The target is an FHA domain-containing protein from Actinomycetota, possibly a single domain of it. The site is a run of beta strands flanked by a helix and loops, and the binder, a 92-residue miniprotein, faced it mainly with its own strands. Nothing was measured: all structures and outcomes here were computed.

Target sequence: MAFISKKSPEDQAQAAAEKERKRKEAEEKQQTERLERDRRAFLATPVGQARQCFEQGDLLYQCSLNVMSQQAIIVKMVGSTTTKQTTDPVVVLNAVCREGWELVNGSFVFVEQGQQSRDKFMSSGQNVAIKGETLGYYLFKRCEANRHEA

Starting binder, the first parent: MSLFSNVVKIKGKILIRINLGLIKVNDDTYILSSNVSLGKKPPQLVFSKVIKKSELEKALKESYKKMEKVSGDKELVKEVKKEVKEFLKKIN

In silico complex, binder last:
């Protein structure tokens, strides 16, 4: 049984055009939302922050990078066993420099995130004293000669 | 290439921590930063400077001497030296 349509060819063409227009509008909205999400993600990075600070005229820029995670298991009277993971910051530091900055100094500090409970590990006969991260702190001064045009 | 050394030891009731970061920024430029903490006291700065490759050996020797003085533990500093020596072999 064929569907009996009372719509004229002009009405069918108008309906098809309307459907296509709505589809294109949805695609454009999705693309816009994706681009804005990507922009926010970039601005949250150290390089994105460096660009933003440069564009607003700042004379100094500072960032911090997590460069190592560490857990040390310390056995009384014997020593310690260390598990660590490191992240090389050099790519990020050079990318910051290319945004118009010059590295002045870098330092780092171990930040204890809290110990695995001593009570939990004392019941096992071991001391896990330390769990934490090493943060690198990097200071840059404005250097317009380093900036590459986008 | 970078090295982040964090060695720890408990001596009596005091935790001793030595941190050393050595970053090869490029062929001629390094960042060397080190500190020592004793117990719950804030870290004591030992060395922190952007240095040239030609200054690296001198800066490391200076850092090791101060680490030994501040930490009071030559064996712990030996662990740091070992990590640095291994790292330098990898990047040279």
């Amino acid at each position: 049984m064929a569907f009996i349509s009372k719509k004229s060819p002009e009405d069918q063409a108008q309906a098809a055009a309307e459907k296509e227009r709505k589809r294109k509008e949805a695609e454009e909205k999705q693309q816009t939302e994706r681009l804005e999400r990507d922009r926010r993600a970039f601005l949250a990075t150290p390089v994105g922050q460096a660009r933003q600070c440069f564009e607003q005229g700042d004379l100094l820029y500072q960032c911090s990078l997590n460069v190592m995670s560490q857990q040390a298991i310390i056995v009384k009277m014997v020593g310690s066993t260390t598990t660590k993971q490191t992240t090389d910051p050099v790519v990020v530091l050079n990318a910051v420099c290319r945004e118009g900055w010059e590295l002045v100094n870098g330092s780092f500090v171990f930040v204890e995130q809290g110990q695995q409970s001593r009570d939990k590990f004392m019941s096992s006969g071991q001391n896990v004293a330390i769990k934490g991260e090493t943060l690198g702190y990097y200071l840059f001064k404005r250097c317009e000669a380093n900036r590459h045009e986008a | 290439m970078s090295l982040f050394s964090n060695v720890v030891k408990i001596k009596g009731k005091i935790l001793i921590r030595i941190n050393l970061g050595l970053i090869k920024v490029n062929d001629d430029t390094y960042i060397l930063s080190s500190n020592v903490s004793l117990g719950k006291k804030p870290p004591q700065l030992v060395f922190s400077k952007v240095i040239k490759k030609s200054e690296l050996e001198k800066a490391l020797k200076e850092s090791y001497k101060k680490m030994e003085k501040v930490s009071g533990d030559k064996e712990l500093v030996k662990e740091v030296k070992k990590e640095v020596k291994e790292f330098l072999k990898k990047i040279n």

The first mutant paired K24L with S33I. Binder K24 had grazed target V90, and S33 had rested against target S107 and F108. Predicted binding was greatly weakened relative to the parent. No reliable pose emerged; possibly branched isoleucine fitted poorly against the target strand.

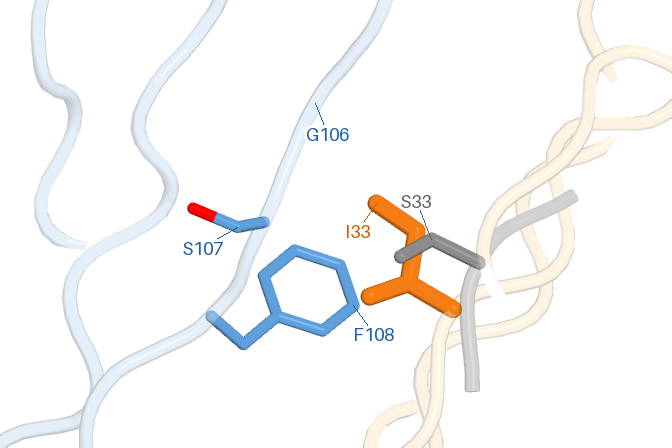
S33I beside G106, S107 and F108, with the old side chain gray, the new one orange and target residues blue. Here and below, any dashes link polar atoms that lie close in one sampled model; the text counts only contacts that most of the models share.

Next came I23L, where isoleucine had touched target Y138, and S48D, where serine had hydrogen-bonded to the target's G106 backbone. Introducing them left predicted binding about intact. L23 lay against target P89, V90 and F108, and D48 against S107, perhaps trading old contacts for comparable ones.

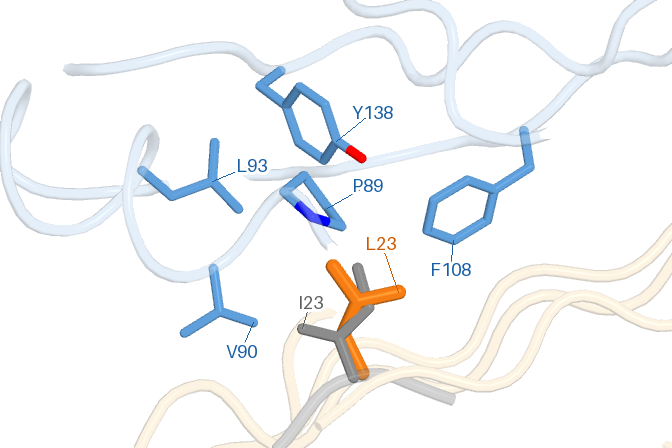
I23L with target P89, V90, L93, F108 and Y138.

S33Q replaced the serine beside target S107 and F108, while E83A removed a glutamate salt-bridged to target K84. For this pair, computed binding was lower. The pose was too uncertain to show why.

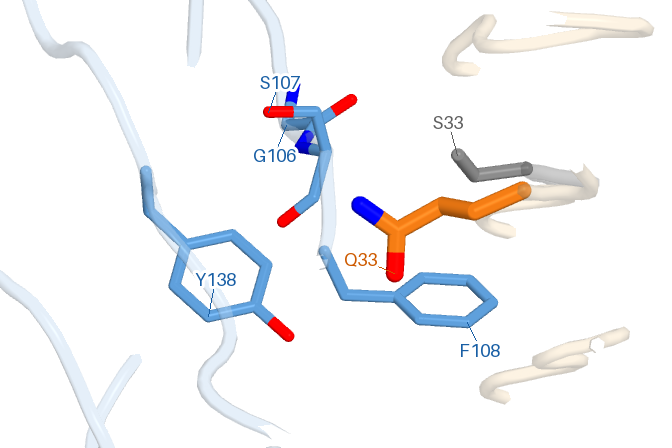
S33Q with target G106, S107, F108 and Y138.

L15K altered a leucine lying on target I130, and I31L an isoleucine on target L103 and G106. In this mutant, the modelled hold was far stronger. K15 formed a salt bridge with target E112 and a hydrogen bond with Q115, while L31 also reached N105, F108 and Y138. Binder R17 paired with E112 too, I23 met target L93, and V25 gained a backbone hydrogen bond to target N94, although N6 left target M68. Complementary charge and fuller packing may both have helped. This became the parent.

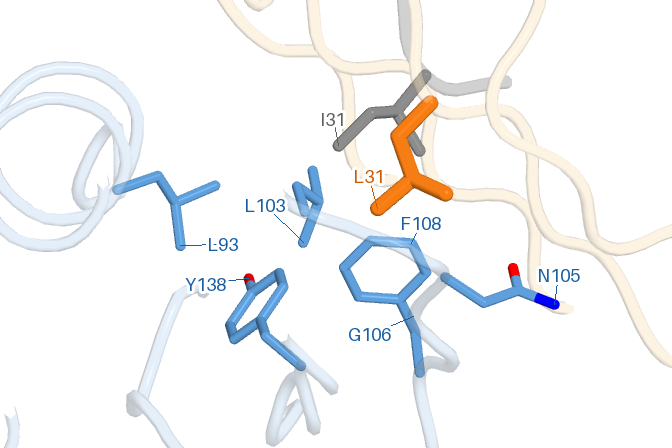
I31L with target L93, L103, N105, G106, F108 and Y138.

N6D changed an asparagine touching target F110, and V25P the valine bonded to target N94. The binder was now predicted to bind much less readily. Its pose shifted, and neither new residue kept steady contact. Proline lacks an amide hydrogen and may have disrupted the strand, though the added charge could also have mattered.

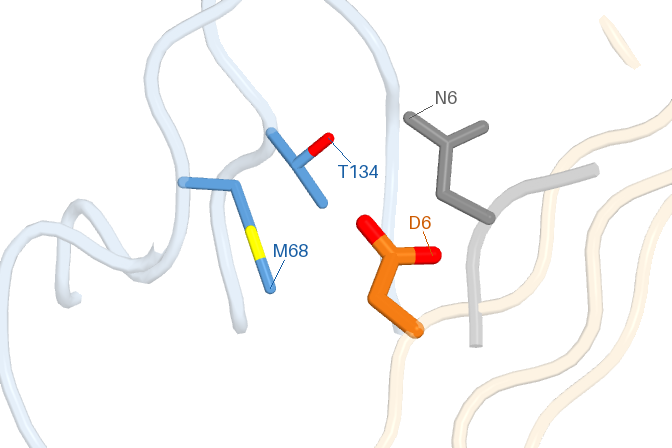
N6D near target M68 and T134, with the old binder laid onto the new pose.

K24R changed the lysine skimming target V90, and L31F the leucine nestled among target L103, N105, G106, F108 and Y138. Modelled binding was weakened relative to the parent. Both kept their neighbors, but binder S48 and K49 lost backbone hydrogen bonds to target N105. The larger ring may have nudged the strands apart.

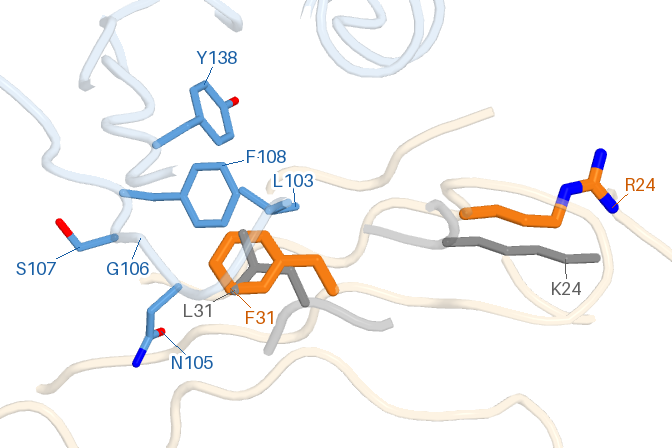
L31F and K24R, with target L103, N105, G106, F108 and Y138.

S2E replaced a serine hydrogen-bonded to target D88, and L31M the leucine between target L103 and Y138. Introducing them lowered predicted binding sharply. E2 reached target Q85 and P89 but brought negative charge close to D88, a likely repulsion. M31 missed target N105, and the backbone bonds from binder M1 to D88 and K49 to N105 disappeared.

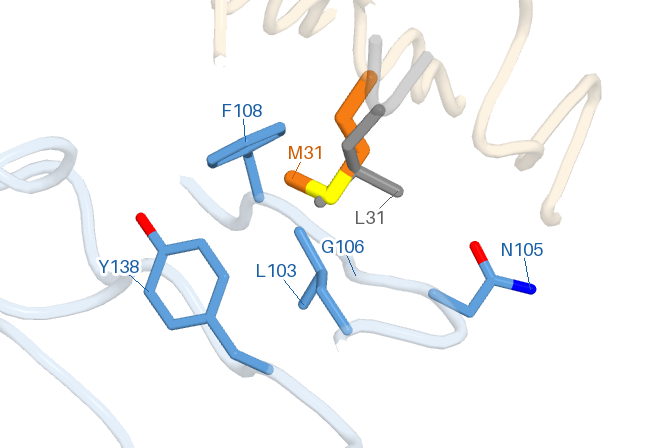
L31M with target L103, N105, G106, F108 and Y138.

S33H changed a serine now bonded to the target's G106 backbone and touching F108, while E83N removed the partner of target K84. For these edits, computed binding was roughly steady. H33 kept both contacts and added target S107, suggesting that a larger residue could fit if it preserved the hydrogen bond. N83 lost the salt bridge, which appeared dispensable.

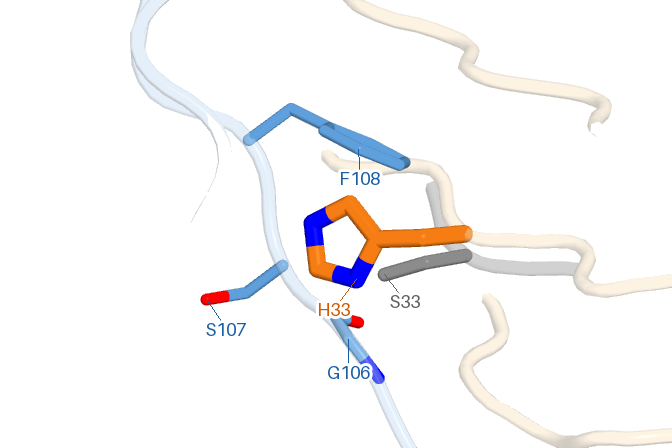
S33H with target G106, S107 and F108.

F4L shrank a side chain spanning target V67, M68, P89 and F108. S48Y accompanied it, replacing a serine hydrogen-bonded to target N105 and G106. In this mutant, the predicted hold was far weaker. L4 retained only V67 and M68, and Y48 merely leaned on N105. Lost hydrophobic coverage, lost hydrogen bonds or both probably contributed.

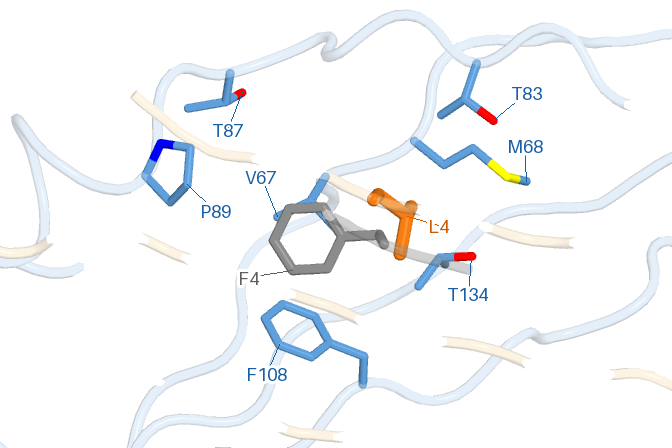
F4L with target V67, M68, P89 and F108.

K9M changed a lysine without a stable target partner, and I10L an isoleucine on target V128. The binder was expected to bind much as before. M9 remained unengaged and L10 still met V128, so the interface had changed little.

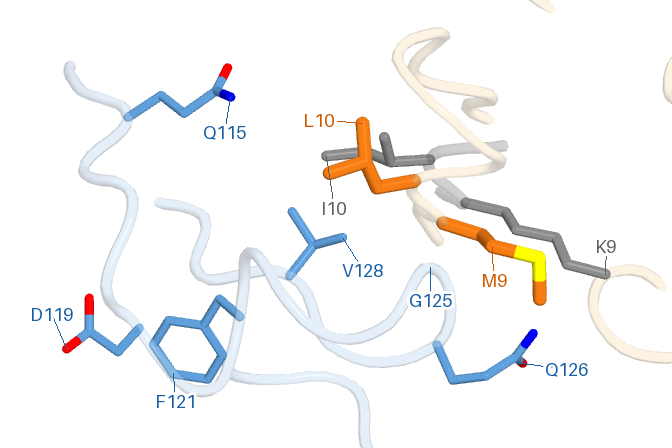
I10L and K9M near target Q115, F121 and V128.

V8I enlarged a valine touching target I130, and E83Q neutralized the glutamate paired with target K84. Predicted binding was essentially unchanged relative to the parent. I8 added target I74, while Q83 made no lasting contact, again suggesting that this salt bridge mattered little.

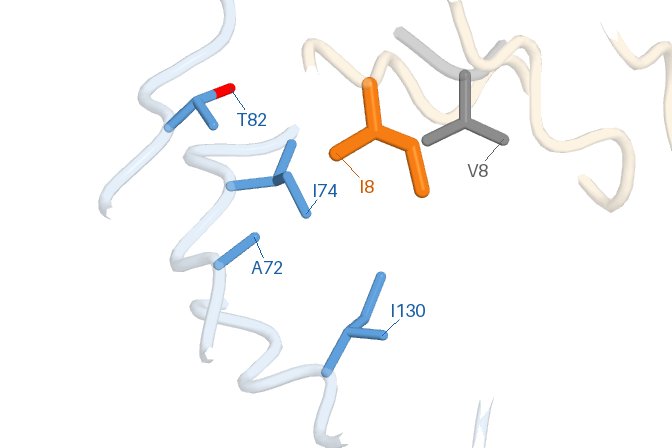
V8I with target A72, I74, T82 and I130.

L31V shortened the leucine between target L103 and Y138, and K49M replaced a lysine whose backbone bonded to target N105. Introducing them lowered modelled binding greatly. V31 reached only target G106, and M49 just brushed N105. Binder S33 and S48 also lost hydrogen bonds to this strand. Valine was probably too short to fill the space, although K49M may have contributed.

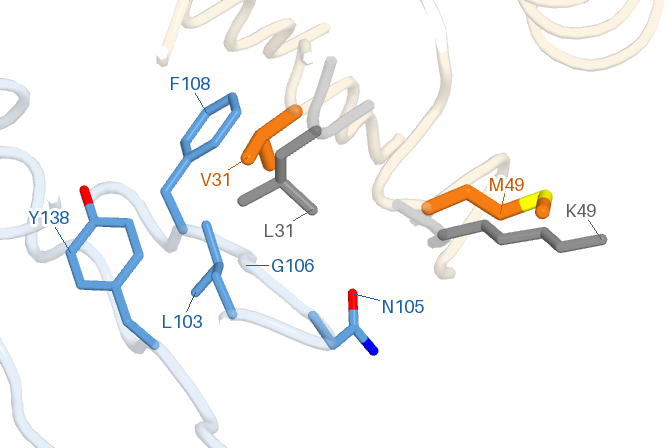
L31V and K49M with target L103, N105, G106, F108 and Y138.

K9R changed the unengaged lysine, and L31N made the leucine beside target L103, F108 and Y138 polar. For this pair, predicted binding was lower. R9 found no partner. N31 hydrogen-bonded to target N105 and G106 but left those hydrophobic neighbors, and binder S33 lost its G106 bond. The new polar contacts apparently could not replace the packing.

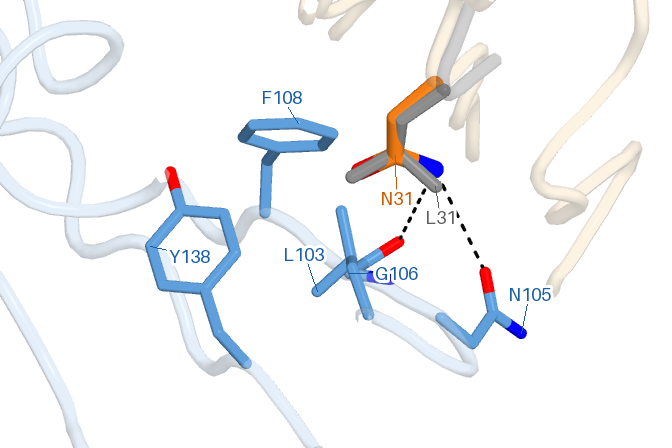
L31N with target L103, N105, G106, F108 and Y138.

N6A trimmed the asparagine on target F110, and E83P replaced the helical glutamate facing target K84. In this mutant, the computed hold was much weaker. A6 kept F110 and gained a backbone bond to target T82, while P83 had no steady partner. Binder R17 left F110, and K49 lost its bond to target N105. Since losing the salt bridge had been tolerated, helix distortion by proline or loss of the asparagine seemed likelier causes.

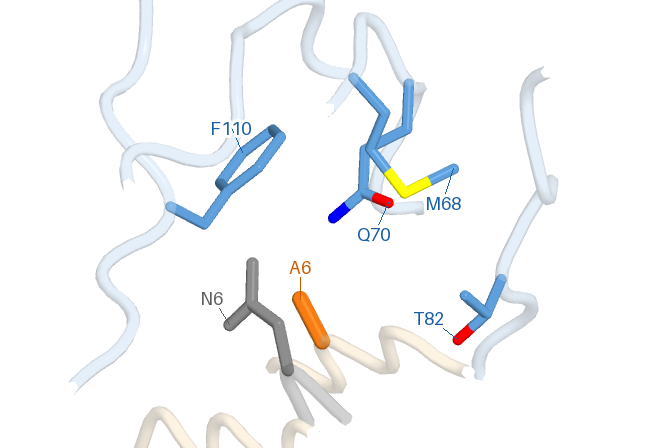
N6A with target M68, Q70, T82 and F110.

N19M replaced an asparagine in light contact with target F108 and F110, and K24M the lysine grazing target V90. The binder was predicted to bind about as before. M19 settled onto target F108, V109, F110 and T134, while M24 stayed peripheral. Binder N6 left F110 and L31 left F108, perhaps offsetting the gain.

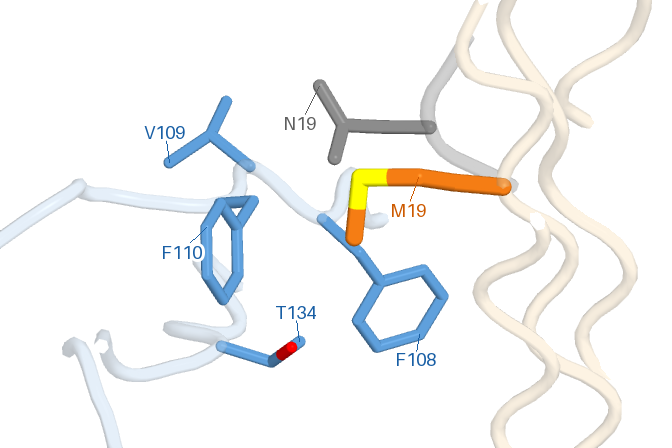
N19M with target F108, V109, F110 and T134.

N6S shortened the asparagine on target F110, and G21D replaced a glycine just within reach of target F108. Modelled binding was severely weakened relative to the parent. No dependable pose was found. A carboxylate beside the aromatic ring could have been costly, but the edits could not be separated.

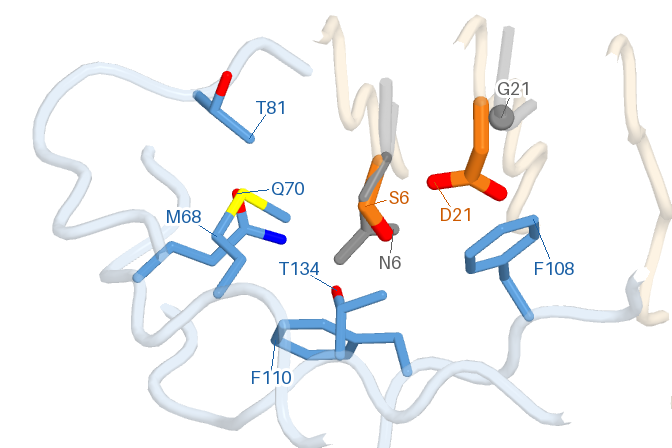
N6S and G21D with target M68, Q70, F108 and F110.

M1G changed a methionine whose backbone bonded to target D88, and N19L the asparagine skirting target F108 and F110. Introducing them raised predicted binding. G1 kept the backbone bond, and L19 covered target F108, V109, F110 and T134, although binder N6 left F110 and E83 lost its salt bridge. Leucine plausibly suited this largely nonpolar patch, but methionine had reached the same residues without a gain, so contacts alone did not explain the result. Both edits were kept.

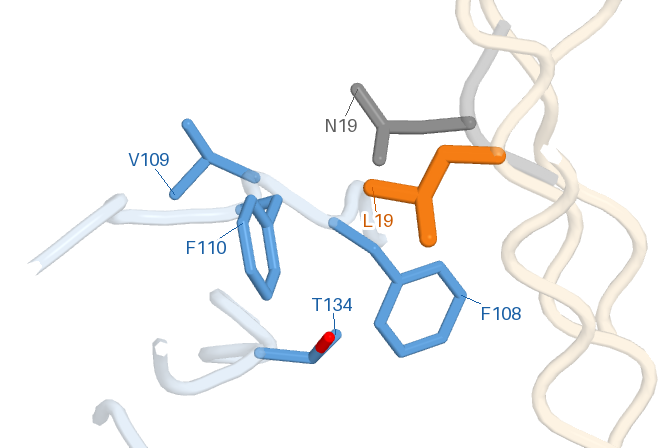
N19L with target F108, V109, F110 and T134.

This mutant was the best overall. Carrying M1G, L15K, N19L and I31L, it had a confidently modelled interface and far better predicted binding than the starting binder.

Final binder: GSLFSNVVKIKGKIKIRILLGLIKVNDDTYLLSSNVSLGKKPPQLVFSKVIKKSELEKALKESYKKMEKVSGDKELVKEVKKEVKEFLKKIN

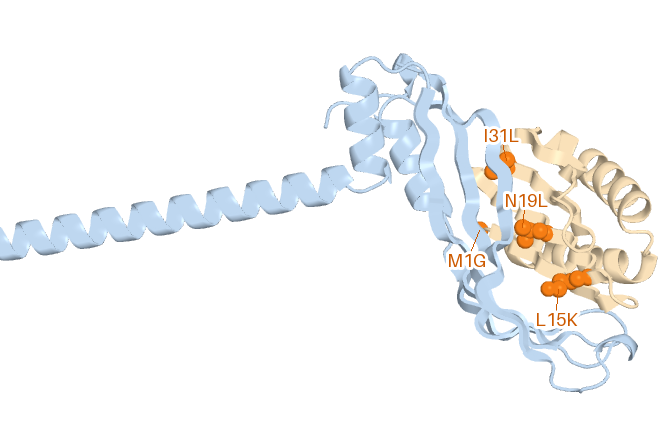
The final complex, with the target pale blue, the binder pale orange and side chains that differ from the start as orange spheres.

For this target, the predictions favor hydrophobic packing around F108 and Y138, supplied by binder F4, L19, I23 and L31. Mutants with anything else in place of that L31, whether larger, smaller, more flexible or polar, all fared worse. The models also favor positive residues at binder positions 15 and 17 facing target E112, and hydrogen bonds from binder S33, N35, S48 and K49 to the target strand spanning N105 to F108. Binder S2 and the V25 backbone supply further bonds to target D88 and N94, and N6, which finally bonded to target Q70, is best retained.

Binder positions 9, 10 and 83 appear more forgiving. Because edits came in pairs, individual effects remain inferences, but the predictions argue against acidic residues near target D88 or F108, proline within the binder's strands or helix, and changes that break the hydrogen bonds to target N105.